The target is RsmD, the 16S rRNA (guanine(966)-N(2))-methyltransferase, from an unclassified Spiroplasma. The site in question spans helices, strands and loop residues, mixing hydrophobic side chains with polar and charged ones.

Target sequence: MKIIAGKYYKKNLISQQSTTTRPILSRIRENLFNVLNNYFYYENKVALDLFAGSGSIGLEALSRNISYCYFNDYDSQALEYLKKNIVNLKVADHNYMITNLSYLVCLKFLVSNNIKIDLVFINPPYKEISYYYETIKYLLAQNIVNNYGIIMLESNIALDINYEHLELLTMKKYGKIFLYFYRYTMERK

The binder is a nanobody, numbered sequentially rather than by an antibody scheme.

Starting sequence: DVQLVESGGGLVQPGGSLRLSCAASGRTVSLYNTGWFRQAPGKAREFVVAILWDGKTADAVSLEGRFTISRDNAKNTVYLQINSLRPEDTAVYYCASDKKSGRPIVFFEDAFDYWGQGTLVTVSS

Every structure and binding effect described here is computed, not measured. Each trial makes one or more swaps in the template, the best design so far.

The first trial is I105D in CDR3. The starting design has no reliable pose, so the isoleucine has no known partner. The swap is predicted to diminish binding. The variant's placement is also uncertain, leaving no contacts to explain why.

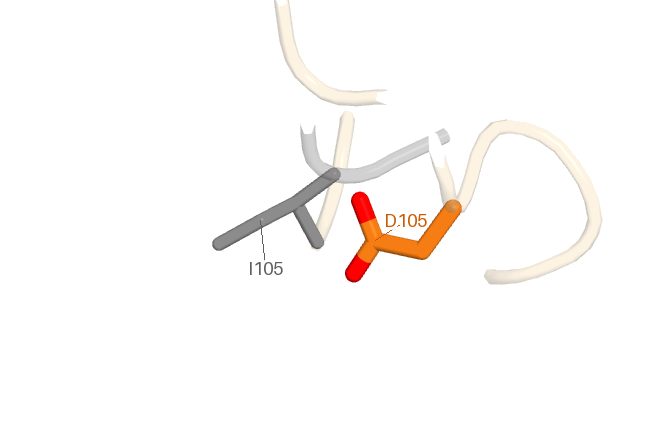
I105D, with the old binder laid onto the new pose and no target residue close enough to draw; close-ups show old side chains gray, new ones orange and target residues blue. Each close-up shows one of several predicted models, with close polar atoms joined by dashes; a bond that most other predictions lack is treated as absent in the text.

Next come A58V in CDR2 with F107W and F108Y in CDR3, again at positions without established contacts. Predicted binding diminishes. No dependable pose emerges, and the cost cannot be assigned to any one swap.

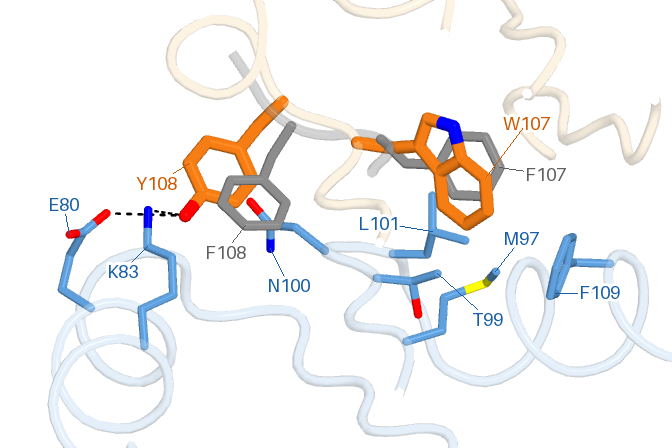
F107W and F108Y with target E80, K83, M97, N100 and F109.

I105V and D110E shorten one CDR3 side chain and lengthen another, neither with a known partner. Together they are predicted to diminish binding. The pose remains unresolved, and the starting design stays the template.

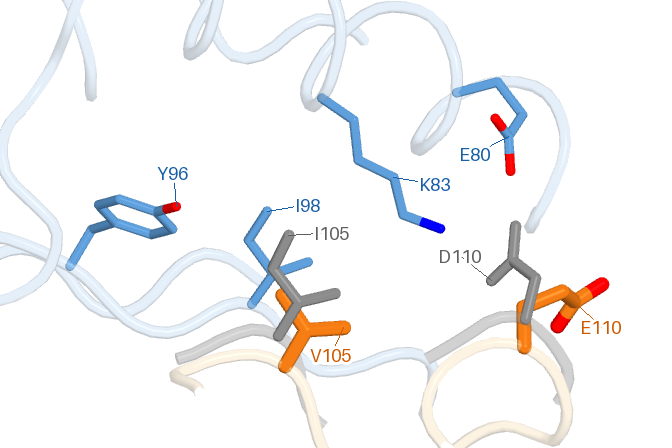
I105V and D110E with target E80, K83, Y96 and I98.

Another trial on that unplaced loop pairs I105V with F107G. This combination is predicted to boost binding and becomes the template. A pose now emerges, with binder V105 grazing target I98 and binder G107 grazing target N100. Losing a bulky ring may let CDR3 settle against the target's strand, though neither swap is tested alone.

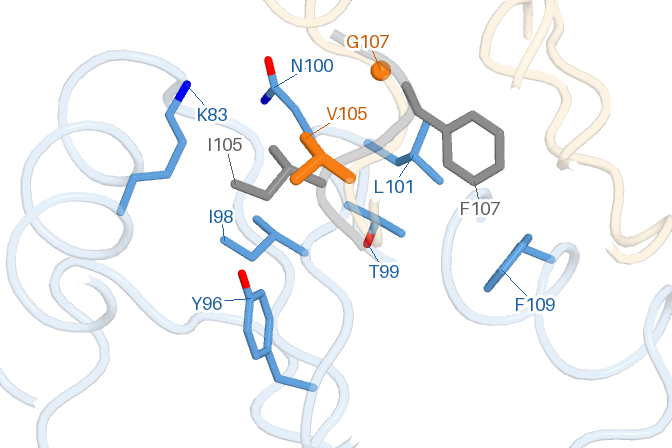
F107G and I105V with target Y96, I98, T99 and N100.

F112Y adds a hydroxyl to a CDR3 ring that makes no lasting contact with the target. The prediction is a boost in binding, and the swap is kept. The tyrosine has no steady partner either, so contacts do not explain the gain.

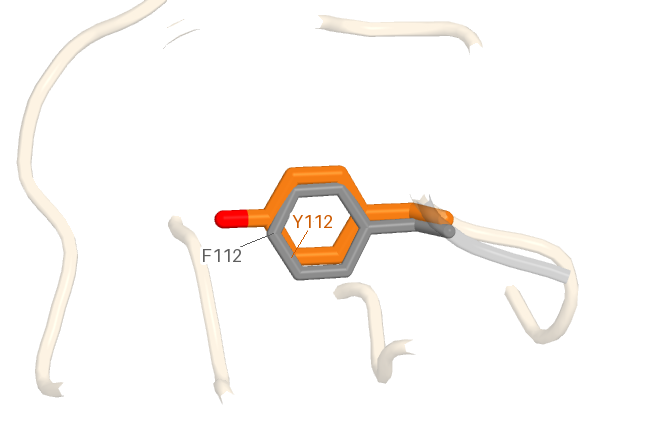
F112Y, with no target residue close enough to draw.

In CDR2, A58I enlarges an alanine that rests against target F109. It is predicted to boost binding and joins the template. The isoleucine reaches target L101 as well as F109, probably filling that hydrophobic patch better. The framework also engages: binder S62 and L63 form backbone hydrogen bonds to target K108, and L63 leans on target V105. In exchange, binder K56, V61 and P104 lose their packing against target F109, V105 and M97, respectively.

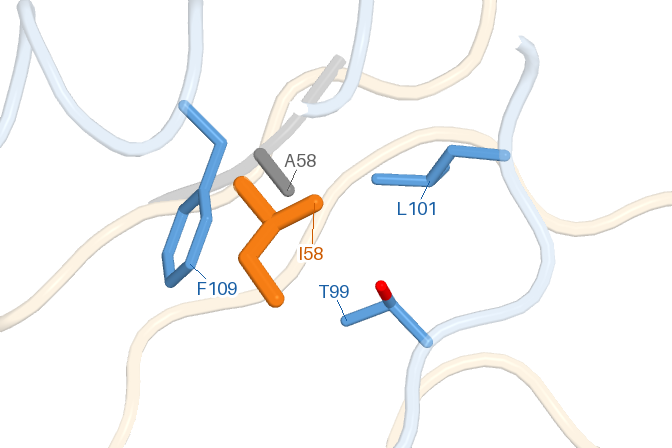
A58I with target T99, L101 and F109.

D110E now appears alone. This CDR3 aspartate forms a salt bridge with target K83 while lying near the like charge of target E80. Predicted binding diminishes sharply, and the swap is dropped. The variant has no trustworthy pose. Its charge is unchanged, so the extra length may spoil the fit to K83 or bring the acid nearer E80.

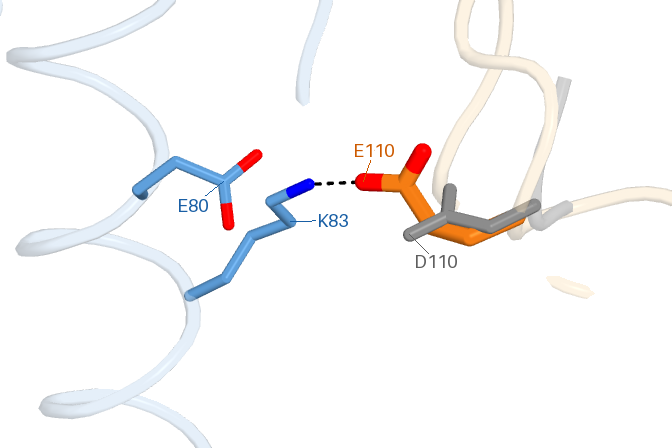
D110E with target E80 and K83.

L31R puts a charge in CDR1, where the leucine has no consistent contact with the target. Predicted binding is essentially unchanged, and the template stands. The arginine finds no partner either, suggesting that this position lies outside the interface.

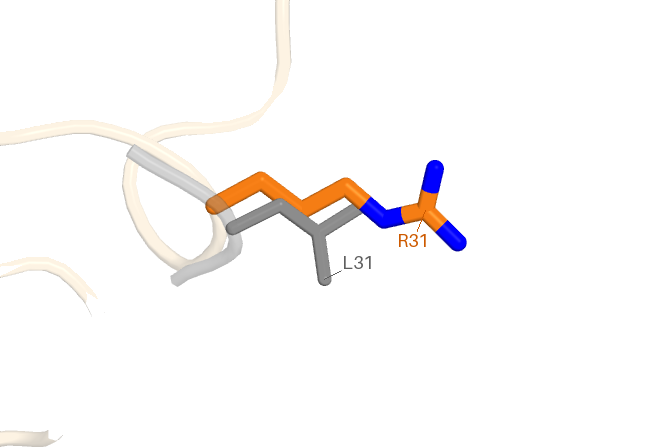
L31R, with no target residue close enough to draw.

P104M, V106W and F108N all fall in CDR3. Binder P104 lies against target D93 and Y96, and both it and binder V106 make backbone-to-backbone hydrogen bonds with target I98. Binder F108 nestles against target L79, I98 and N100. The trio is predicted to diminish binding greatly and is discarded. No clear pose survives. Losing proline's rigidity, adding tryptophan's bulk or replacing the hydrophobic ring with an amide could each be responsible.

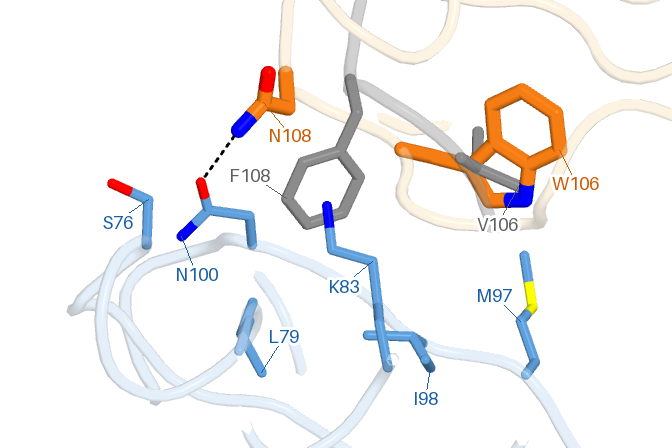
F108N and V106W with target L79, M97, I98 and N100.

L52E and D59E both place glutamate in CDR2. The leucine sits against target M97, while the aspartate only brushes target V105. Binding is predicted to diminish steeply, so neither is kept. The complex can no longer be placed reliably. A charge pressed against methionine is a plausible cause, but D59E may contribute.

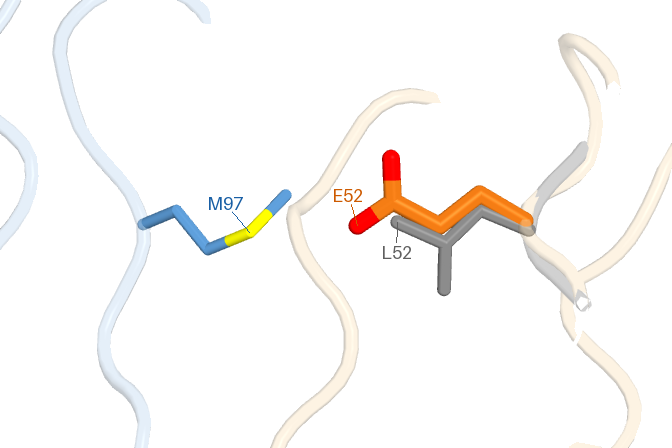
L52E with target M97, the variant laid onto the earlier design's pose.

L52M offers target M97 a different hydrophobic neighbor in place of the same leucine. This too is predicted to diminish binding greatly and is left behind. The new methionine still touches M97, but binder L63 loses its backbone hydrogen bond and packing with target K108. Hydrophobicity alone appears insufficient: leucine's branched shape may help seat the nearby framework.

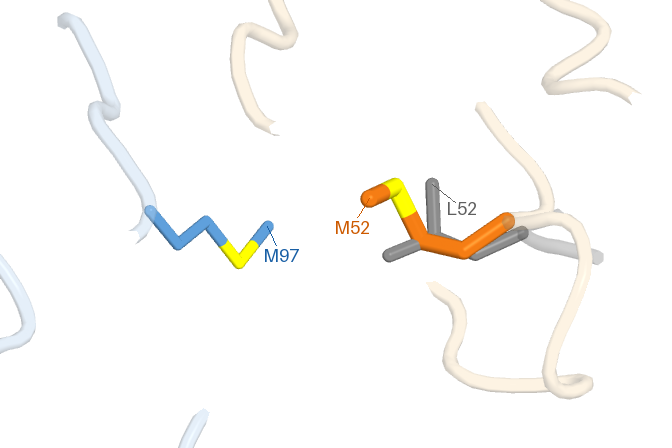
L52M with target M97.

The next trial combines L52E, I58V and V106R. The binder's original residues meet target M97, the L101 and F109 patch, and the backbone of I98, respectively. A large drop in binding is predicted, and the template is unchanged. The pose becomes uncertain. Two charges replace hydrophobic side chains at the interface while position 58 shrinks, and their effects cannot be separated.

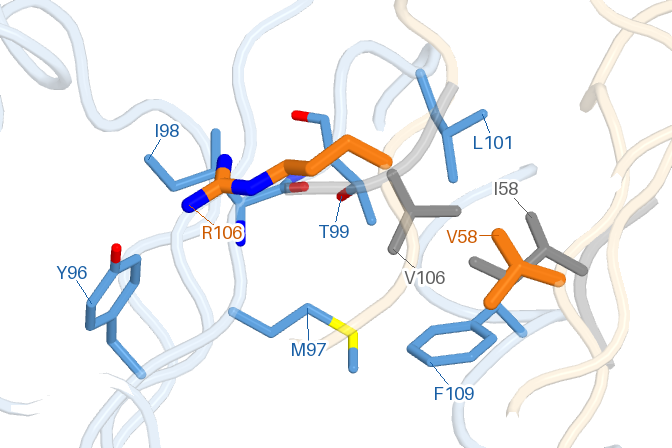
V106R and I58V with target M97, I98, L101 and F109, the variant laid onto the earlier design's pose.

D98S, G102R and A111E alter CDR3 residues that have no steady hold on the target. They are predicted to boost binding, and all three are carried forward. Binder E111 forms a salt bridge with target K83, and the existing binder R103 gains one with target D93. Binder S98 and R102 make no lasting contact. Better charge pairing probably helps, although no swap can be credited individually.

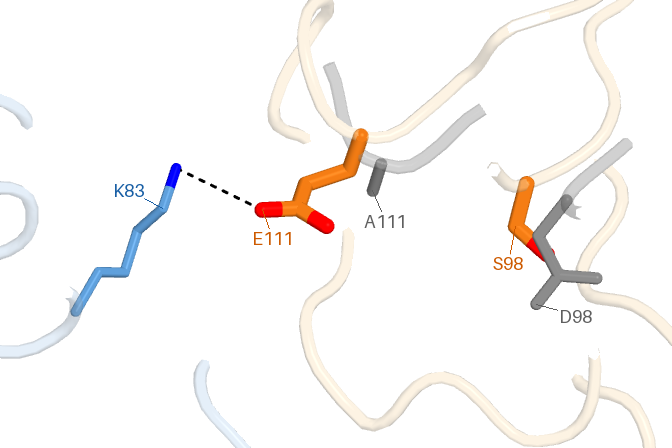
A111E and D98S with target K83.

I58S puts a small polar residue where the binder's isoleucine covers target L101 and F109. Predicted binding diminishes, so isoleucine stays. Serine keeps F109 but misses L101, and binder S62 and L63 lose their backbone hydrogen bonds to target K108, with L63 also leaving target V105. Binder V61, R103 and P104 pick up target V105, Y96 and M97, respectively. This largely reverses the shift seen with A58I, suggesting that a large hydrophobic side chain here also positions the framework.

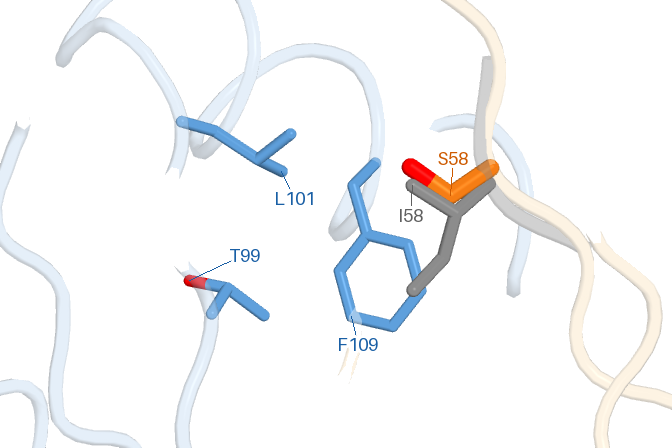
I58S with target T99, L101 and F109.

T57K changes a CDR2 residue whose backbone hydrogen-bonds to target N113. It leaves predicted binding about where it was and is not adopted. Lysine keeps the same bond, which likely depends little on the side chain.

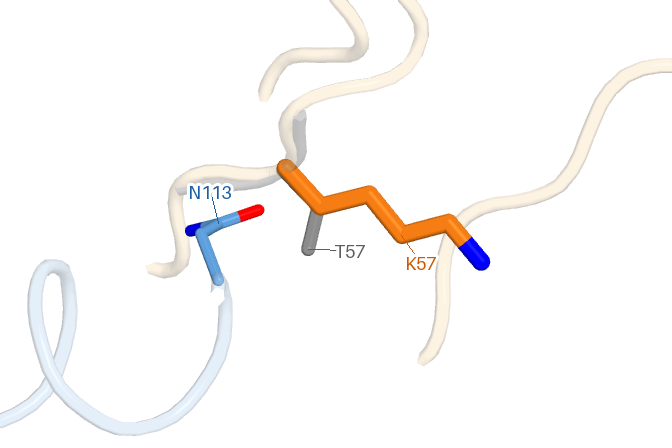
T57K with target N113.

The best design overall carries A58I, D98S, G102R, I105V, F107G, A111E and F112Y. It is predicted to bind far better than the start, with a confidently modelled interface.

Final sequence: DVQLVESGGGLVQPGGSLRLSCAASGRTVSLYNTGWFRQAPGKAREFVVAILWDGKTIDAVSLEGRFTISRDNAKNTVYLQINSLRPEDTAVYYCASSKKSRRPVVGFEDEYDYWGQGTLVTVSS

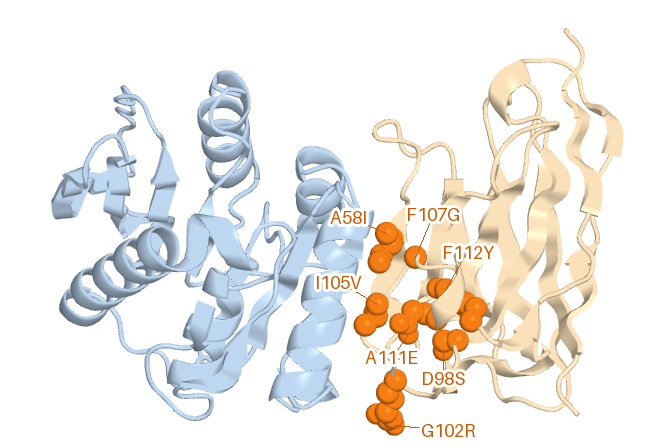
The final complex, with the target pale blue, the binder pale orange and side chains that differ from the start as orange spheres.

The predictions favor a CDR3 that lies along the target's strand, with binder P104 and V106 bonding to the backbone of target I98 and binder V105 packing against that residue. Binder F108 covers target L79 and N100, and the loop does well with glycine at 107. Around this core, the models favor matched charges: binder K100 and R103 for target D93, and binder D110 and E111 for target K83.

In CDR2, they favor leucine at 52 against target M97 and isoleucine at 58 across target L101 and F109. Binder K56 rests on target F109, N113 and I115, while framework S62 and L63 hold target K108. Binder positions 31 and 57 tolerate a positive charge without predicted benefit.

The predictions argue against shrinking binder position 58, introducing charge at its hydrophobic contacts, or rebuilding the residues along the target's strand, though some of that evidence comes from combined swaps. Even the conservative L52M and D110E carry large predicted costs, so at those positions shape seems to matter as much as chemical class.